# Side-chain replacements in a nanobody against a DUF370 protein

The target was a DUF370 domain-containing protein from Bacillota, possibly just one domain of it. The modelled site lay at the end of a helix, beside the loop that follows it. All structures and outcomes here were computed by structure prediction, and none was tested experimentally.

Target sequence: MYLHLGGDRLVLLSQVVAIMEAGSSAMRAYAARAEAEGKLDPCRDGQVHAYVVTRDRVYASAISAATLQRRAVLAGRGLLNEG

Starting nanobody: EVQLVESGGGLVQPGGSLRLSCAASGRTSGIGITAWFRQAPGQEREFVAGITKAVGYSLYADSVRGRFTNSRDNSKNTLYLQMNSLRAEDTAVYYCAAKDKRRGGDPLRAENYDYWGQGTLVTVSS

A model of the two together, with the target as the first chain:
Amino acid sequence: MYLHLGGDRLVLLSQVVAIMEAGSSAMRAYAARAEAEGKLDPCRDGQVHAYVVTRDRVYASAISAATLQRRAVLAGRGLLNEG
Amino acid sequence: EVQLVESGGGLVQPGGSLRLSCAASGRTSGIGITAWFRQAPGQEREFVAGITKAVGYSLYADSVRGRFTNSRDNSKNTLYLQMNSLRAEDTAVYYCAAKDKRRGGDPLRAENYDYWGQGTLVTVSS
């Protein structure tokens, strides 16, 4: 099962550790550390609204954390017909 | 494929200020973090400050926090280091360095950086 991040970007749902709103200083610091270590997948679709933290990388998304969290719940239950 | 040129070093009294510049050229779109390192005689290069490309977040070594400030002028591809309240222990050659956005490893360690300038000497002396 995959979580869609917008555009053509996908992550394995089983790899997702957290989905967080962008904007807190703690999350910005965490994302910056990931970027500096070569582990950030940056957003190309405008303003970053959320970060999806996986075991290996951090993914910036223009989709809100609330929307991504809802997608993750639905995908985990097989309620989204997502390939 | 990235060239980095530092400038702004010089002699200054304790408590004084200097502003260092690092002009970047070449294929700069691949940079993930640009940073300043410094090296005093007989010492290894140590991390001073850096700024990440996408998040735009500044990192500082504890020894300079509150005294040194990173900034960047994207229109000129130039990184600045404003150094205030300078102390004798800040005397060193200051290097600009850049790390590819895909390169792994701790950004505080010099061996993880791909591109280096030639350095600019800062001397803090009475």

Numbering is sequential along each chain, not by an antibody scheme. Initially, the binder's CDR2 lay against the target from Arg28 to Glu35, making several hydrogen bonds to Glu35. Binder Ile33 (CDR1) and Pro107 (CDR3) packed on target Ala36, whose backbone bonded to binder Lys99. Each round was compared with the parent sequence, the best design up to that point.

## Round 1: p.Arg102Tyr

With p.Arg102Tyr in CDR3, the design ranked about the same, and the parent sequence was kept. The arginine had grazed target Gly38. Tyrosine also brushed Leu40, Asp41 and Arg57, but made no firm contact.

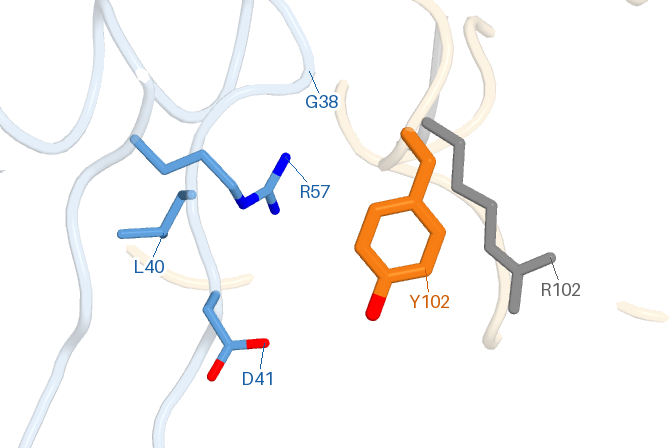
Binder p.Arg102Tyr near target Gly38, Leu40, Asp41 and Arg57, with the old side chain gray, the new one orange and target residues blue. Here and below, any dashes link polar atoms that lie close in one sampled model; only those that persist from model to model count as bonds in the text.

## Round 2: p.Tyr57Val/p.Gly105Thr

The pair p.Tyr57Val/p.Gly105Thr ranked far worse and could not be placed reliably. Binder Tyr57 had covered target Arg28, Ala29 and Ala32, while Gly105 lay near target Ala36 and Glu37. Lost aromatic packing or crowding at the glycine could have been responsible.

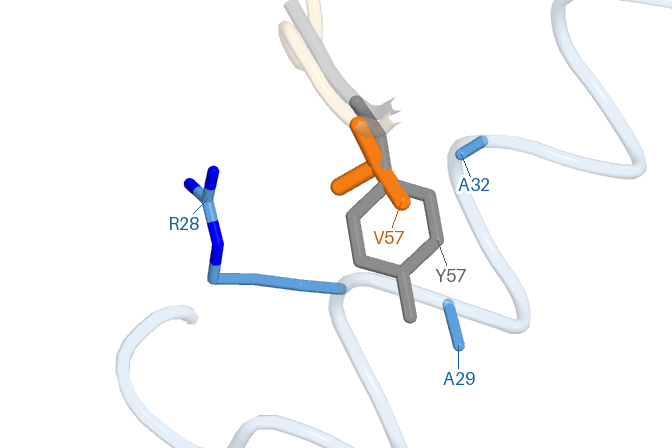
Binder p.Tyr57Val with target Arg28, Ala29 and Ala32.

## Round 3: p.Thr52Lys/p.Ala54Arg

After p.Thr52Lys/p.Ala54Arg, predicted binding was much worse, and the binder's position became uncertain. Its Thr52 had packed on target Ala32 and Glu35, and both original residues had hydrogen-bonded to Glu35. Long, positive side chains may not have fitted here, despite the nearby negative charge.

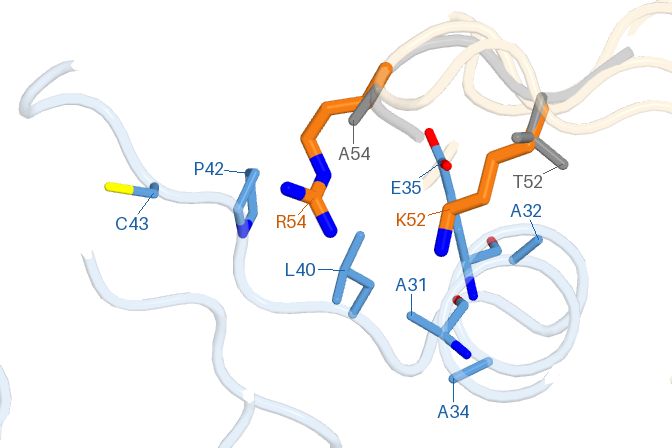
Binder p.Thr52Lys/p.Ala54Arg laid onto the earlier pose, near target Ala32, Glu35, Leu40 and Pro42.

## Round 4: p.Ile33Val/p.Gly104Arg

The modelled interface improved with p.Ile33Val/p.Gly104Arg, which became the parent sequence. Valine preserved the packing on target Ala36. Where glycine had only skimmed target Glu37, arginine packed on Gly38 and Lys39, bonded to the Gly38 backbone and formed a salt bridge with Asp56, although it neared the like-charged Arg57.

Binder Gly105 also gained a backbone-to-backbone hydrogen bond with target Glu37, and binder Thr52 shifted its packing from Ala32 to Ala36. A closer hold on the target loop plausibly helped, but neither replacement was tested alone.

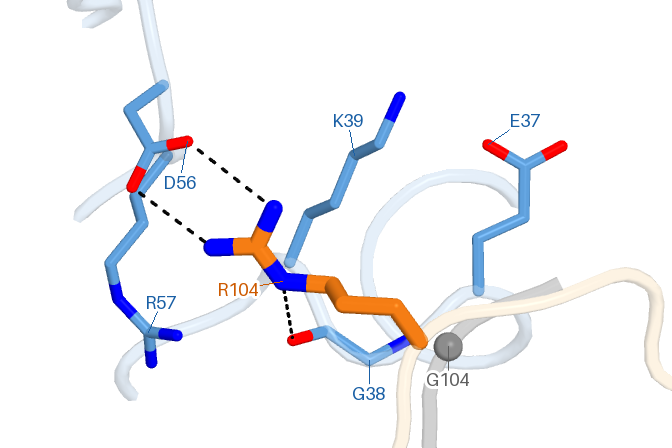
Binder p.Gly104Arg with target Gly38, Lys39, Asp56 and Arg57.

## Round 5: p.Arg102Tyr

On the new parent sequence, p.Arg102Tyr was predicted to bind better and was carried forward. In place of arginine's slight contact with target Gly38, tyrosine hydrogen-bonded to Asp41 and packed on Arg57, a pairing that suits a ring bearing a hydroxyl. The contrast with round 1 suggested that the intervening replacements had brought it within reach of these partners.

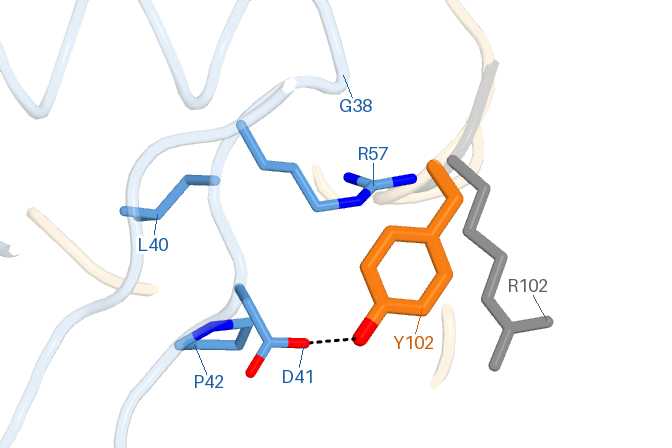
Binder p.Arg102Tyr with target Asp41, Pro42 and Arg57.

## Round 6: p.Ala54Thr/p.Tyr57Leu

The variant p.Ala54Thr/p.Tyr57Leu ranked worse. Threonine kept the backbone bond to target Glu35, added another bond to it and packed on Pro42. Leucine, like tyrosine, rested on target Ala32, while binder Gly56 lost its backbone bond to Arg28. Removing the aromatic ring may have outweighed the added contacts.

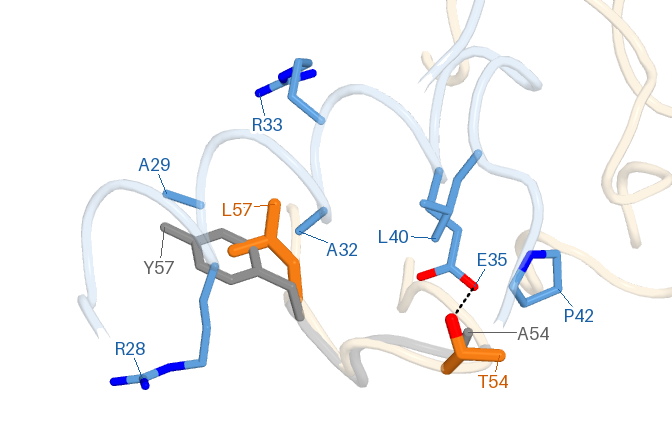
Binder p.Ala54Thr/p.Tyr57Leu with target Arg28, Ala32, Glu35 and Pro42.

## Round 7: p.Val55Ile/p.Arg104Phe

Predicted binding was essentially unchanged by p.Val55Ile/p.Arg104Phe, so the parent sequence stood. Isoleucine retained valine's contacts and also reached target Leu40. Phenylalanine kept only the packing on target Lys39, giving up the salt bridge and hydrogen bond but removing the positive charge near Arg57. Gains and losses may have cancelled.

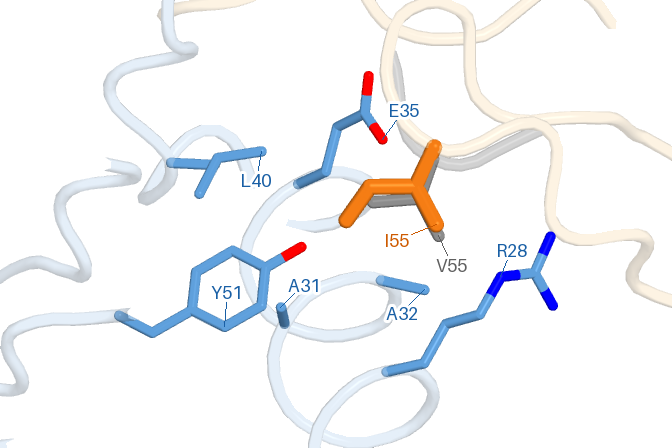
Binder p.Val55Ile with target Arg28, Ala31, Ala32, Glu35 and Leu40.

## Round 8: p.Lys53Arg/p.Val55Thr

The design carrying p.Lys53Arg/p.Val55Thr ranked better and became the parent sequence. Binder position 53 kept its backbone bond to target Glu35. Threonine, similar to valine in shape but with a hydroxyl, still packed on target Ala31 and Ala32 and added a second bond to Glu35. Binder positions 55 and 56 lost their contacts with target Arg28. The extra bond was a plausible source of the gain, although Arg53 may have contributed.

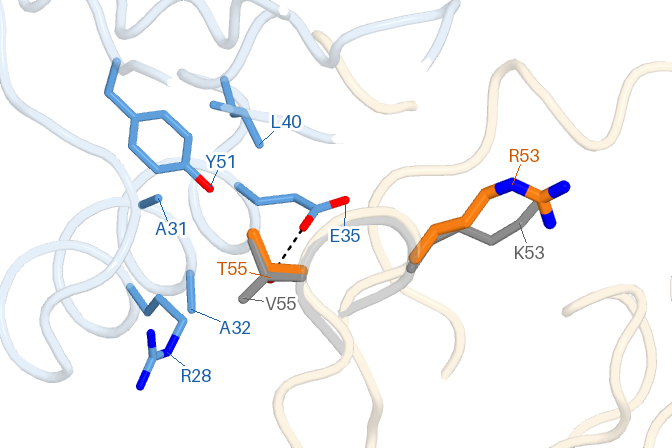
Binder p.Lys53Arg/p.Val55Thr with target Arg28, Ala31, Ala32 and Glu35.

## Round 9: p.Arg53Tyr/p.Arg103Glu

With p.Arg53Tyr/p.Arg103Glu, the modelled interface deteriorated. Binder position 53 still bonded to target Glu35 through its backbone, and position 103 remained at the fringe of Glu37 and Gly38. The contacts did not explain the decline, though losing positive charge and adding negative charge near two target glutamates may have mattered.

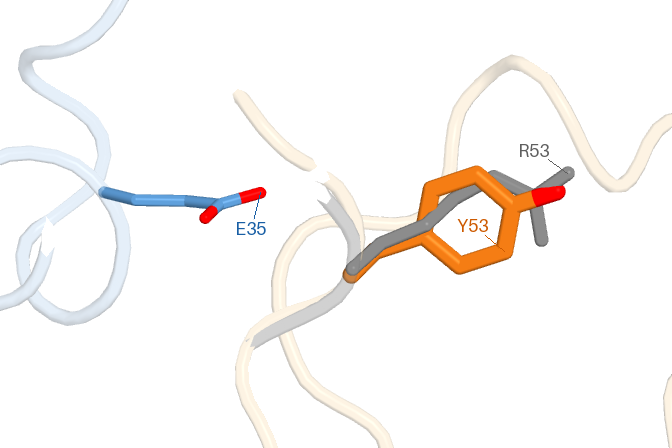
Binder p.Arg53Tyr with target Glu35.

## Round 10: p.Arg103Lys

The replacement p.Arg103Lys left the ranking about level and was not adopted. Both side chains are positive, and both made only glancing contact with target Glu37 and Gly38.

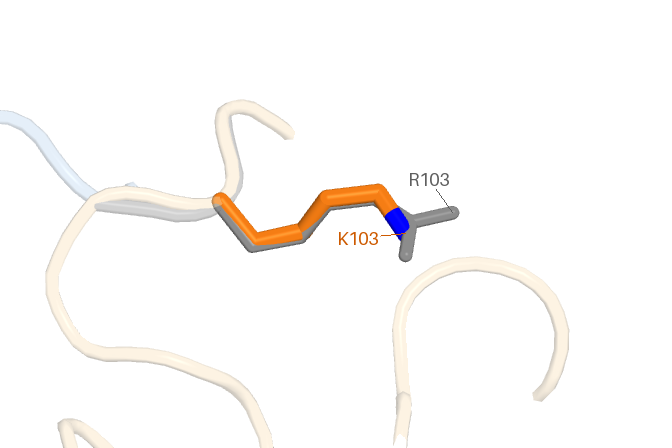
Binder p.Arg103Lys, with no target residue close enough to be drawn.

## Round 11: p.Thr55Val/p.Gly105Lys

The combination p.Thr55Val/p.Gly105Lys was predicted to bind far worse. Valine regained the contacts with target Arg28 but lost the extra bond to Glu35. Lysine lost glycine's backbone bond to target Glu37, binder Arg104 let go of Gly38, and binder Lys101 left Pro42. Since earlier parent sequences had tolerated Val55, disruption of CDR3 by the lysine seemed the likelier main cause.

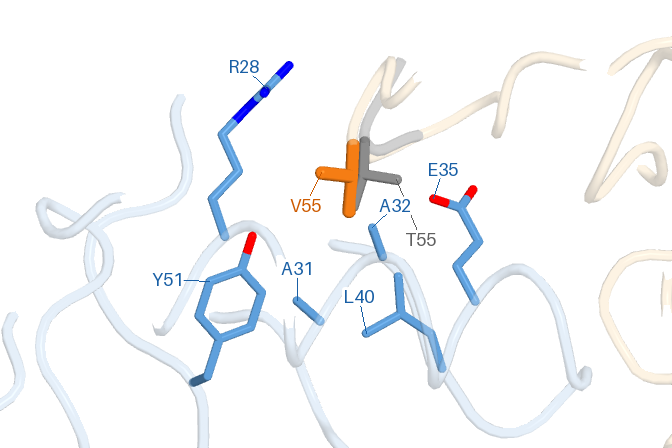
Binder p.Thr55Val with target Arg28, Ala31, Ala32 and Glu35.

## Round 12: p.Thr52Ile

On its own, p.Thr52Ile ranked far worse, leaving no dependable binding pose. Threonine had packed against target Glu35 and Ala36. Isoleucine is larger and lacks the hydroxyl, so the position appeared to need a small, perhaps polar, side chain.

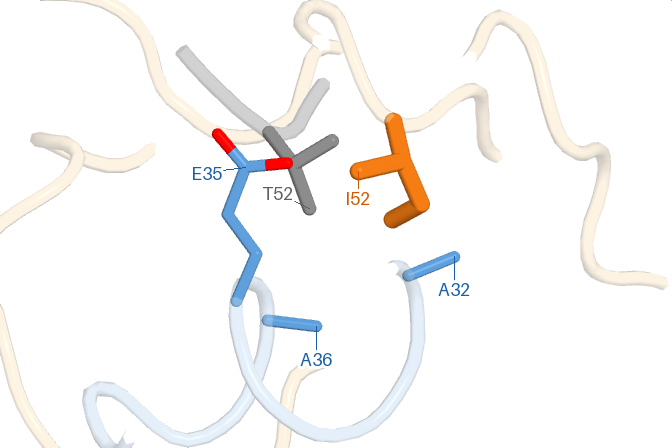
Binder p.Thr52Ile with target Ala32, Glu35 and Ala36.

## Round 13: p.Lys101Arg/p.Arg104Pro

The design ranked much as before with p.Lys101Arg/p.Arg104Pro, and the parent sequence was retained. Arginine at 101 kept the packing on target Pro42 and added a salt bridge with Glu35. Proline gave up the contacts with target Gly38, Lys39 and Asp56, merely brushing Glu37. As in round 7, Arg104 was replaceable, possibly because the accompanying change compensated.

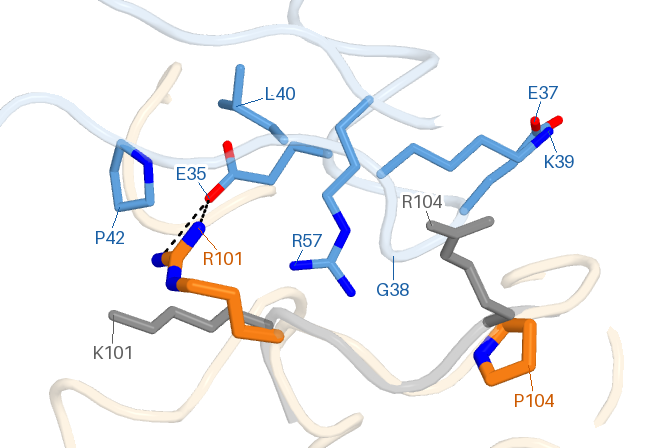
Binder p.Lys101Arg/p.Arg104Pro with target Glu35, Glu37, Gly38, Lys39 and Pro42.

## Round 14: p.Lys101Trp/p.Arg103Thr

The pair p.Lys101Trp/p.Arg103Thr made little difference to predicted binding and was set aside. Tryptophan extended the packing on target Pro42 to Asp41, while binder position 103 stayed peripheral. Binder Tyr102 lost its contacts with target Asp41 and Arg57, and Arg104 its packing on Gly38. The broad new ring may have offset those losses.

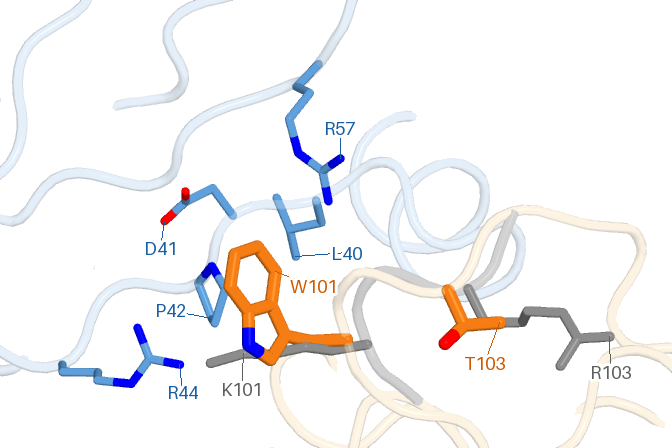
Binder p.Lys101Trp/p.Arg103Thr with target Asp41, Pro42 and Arg57.

## Round 15: p.Val33Leu/p.Tyr57Asp

Following p.Val33Leu/p.Tyr57Asp, the design ranked worse. The new residues still packed on target Ala36 and Ala32, respectively, so the contacts gave no clear reason. Aspartate is plausibly a poorer cover for alanine than an aromatic ring, but leucine's different shape could also have counted.

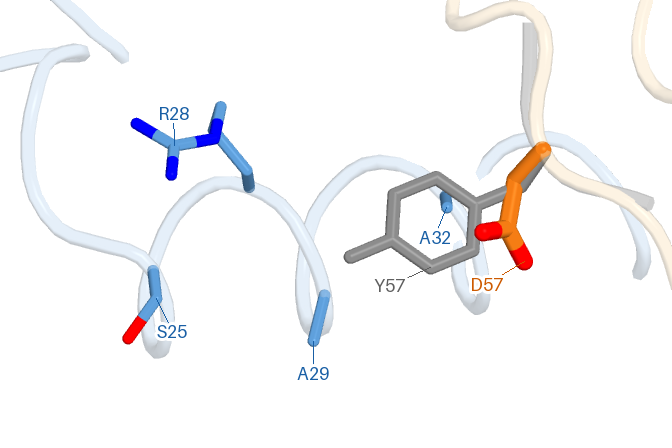
Binder p.Tyr57Asp with target Arg28, Ala29 and Ala32.

## Round 16: p.Thr52Asn/p.Thr55Ile

The modelled interface deteriorated sharply with p.Thr52Asn/p.Thr55Ile, and no trustworthy pose emerged. Both threonines had contacted target Glu35. Ile55 had been accommodated in round 7, so suspicion fell on Asn52, suggesting that polarity could not substitute for threonine's shape.

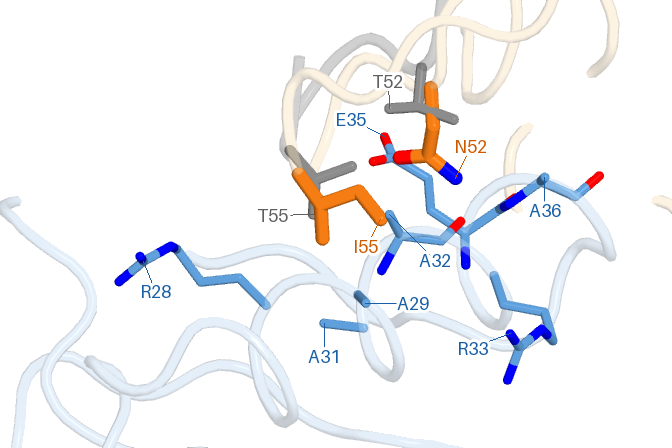
Binder p.Thr52Asn/p.Thr55Ile laid onto the earlier pose, near target Ala31, Ala32, Glu35 and Ala36.

## Round 17: p.Gly32Gln

The CDR1 replacement p.Gly32Gln was predicted to bind much worse. Glycine had hardly met target Glu35, whereas glutamine packed on it and bonded to the Gly38 backbone. However, binder Lys101 and Tyr102 lost their contacts with target Pro42, Asp41 and Arg57. The added side chain may have displaced CDR3.

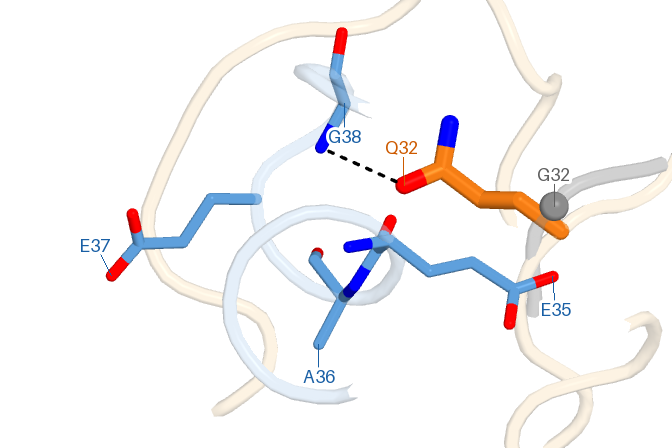
Binder p.Gly32Gln with target Glu35, Ala36, Glu37 and Gly38.

## Round 18: p.Val33Thr/p.Arg53Ser

With p.Val33Thr/p.Arg53Ser, the design ranked far worse. Threonine only grazed target Glu35 and Ala36, losing valine's packing on the latter, while serine kept the backbone bond to Glu35. Weaker hydrophobic contact and the lost positive charge were both possible causes.

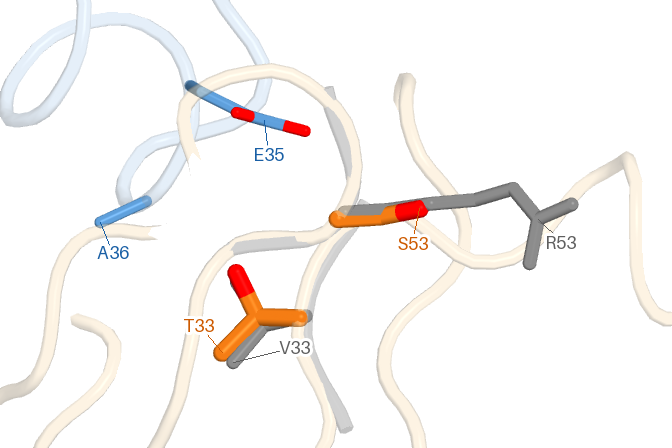
Binder p.Val33Thr/p.Arg53Ser with target Glu35 and Ala36.

## Final design

The best design came from round 8 and carried p.Ile33Val/p.Lys53Arg/p.Val55Thr/p.Arg102Tyr/p.Gly104Arg. It ranked far better than the start, and its interface was predicted with confidence.

Final nanobody: EVQLVESGGGLVQPGGSLRLSCAASGRTSGIGVTAWFRQAPGQEREFVAGITRATGYSLYADSVRGRFTNSRDNSKNTLYLQMNSLRAEDTAVYYCAAKDKYRRGDPLRAENYDYWGQGTLVTVSS

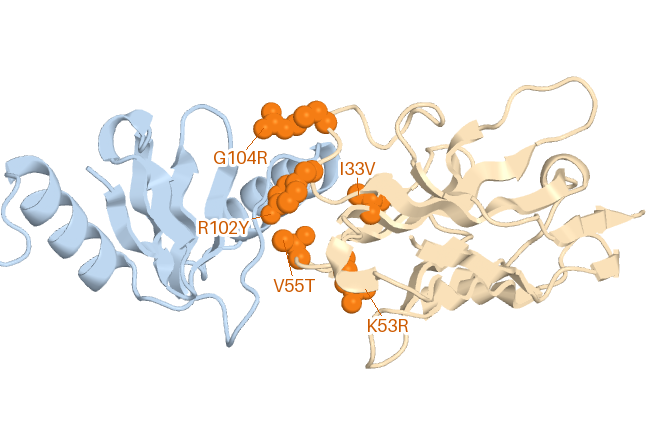
The final complex, with the target pale blue, the binder pale orange and side chains that differ from the start as orange spheres.

## What the predictions favored

The predictions favored a compact CDR2 around target Glu35, with backbone bonds from binder positions 53 to 55. They preferred threonine at 52 and, on evidence from paired replacements, a positive residue at 53, threonine at 55, tyrosine at 57 over target Ala32, and a small hydrophobic residue at 33 against target Ala36.

In CDR3, binder Tyr102 engaged target Asp41 and Arg57, helping only once Val33 and Arg104 were present. Binder positions 101, 103 and 104 accepted varied side chains in the combinations tried, while the unchanged Lys99 and Pro107 held target Ala36.

The models argued against replacing binder Thr52 or Tyr57, adding side chains at binder Gly32 or Gly105, and trading positive for negative charge near the target's glutamates. A new contact was no guarantee of better predicted binding, particularly when existing ones were lost.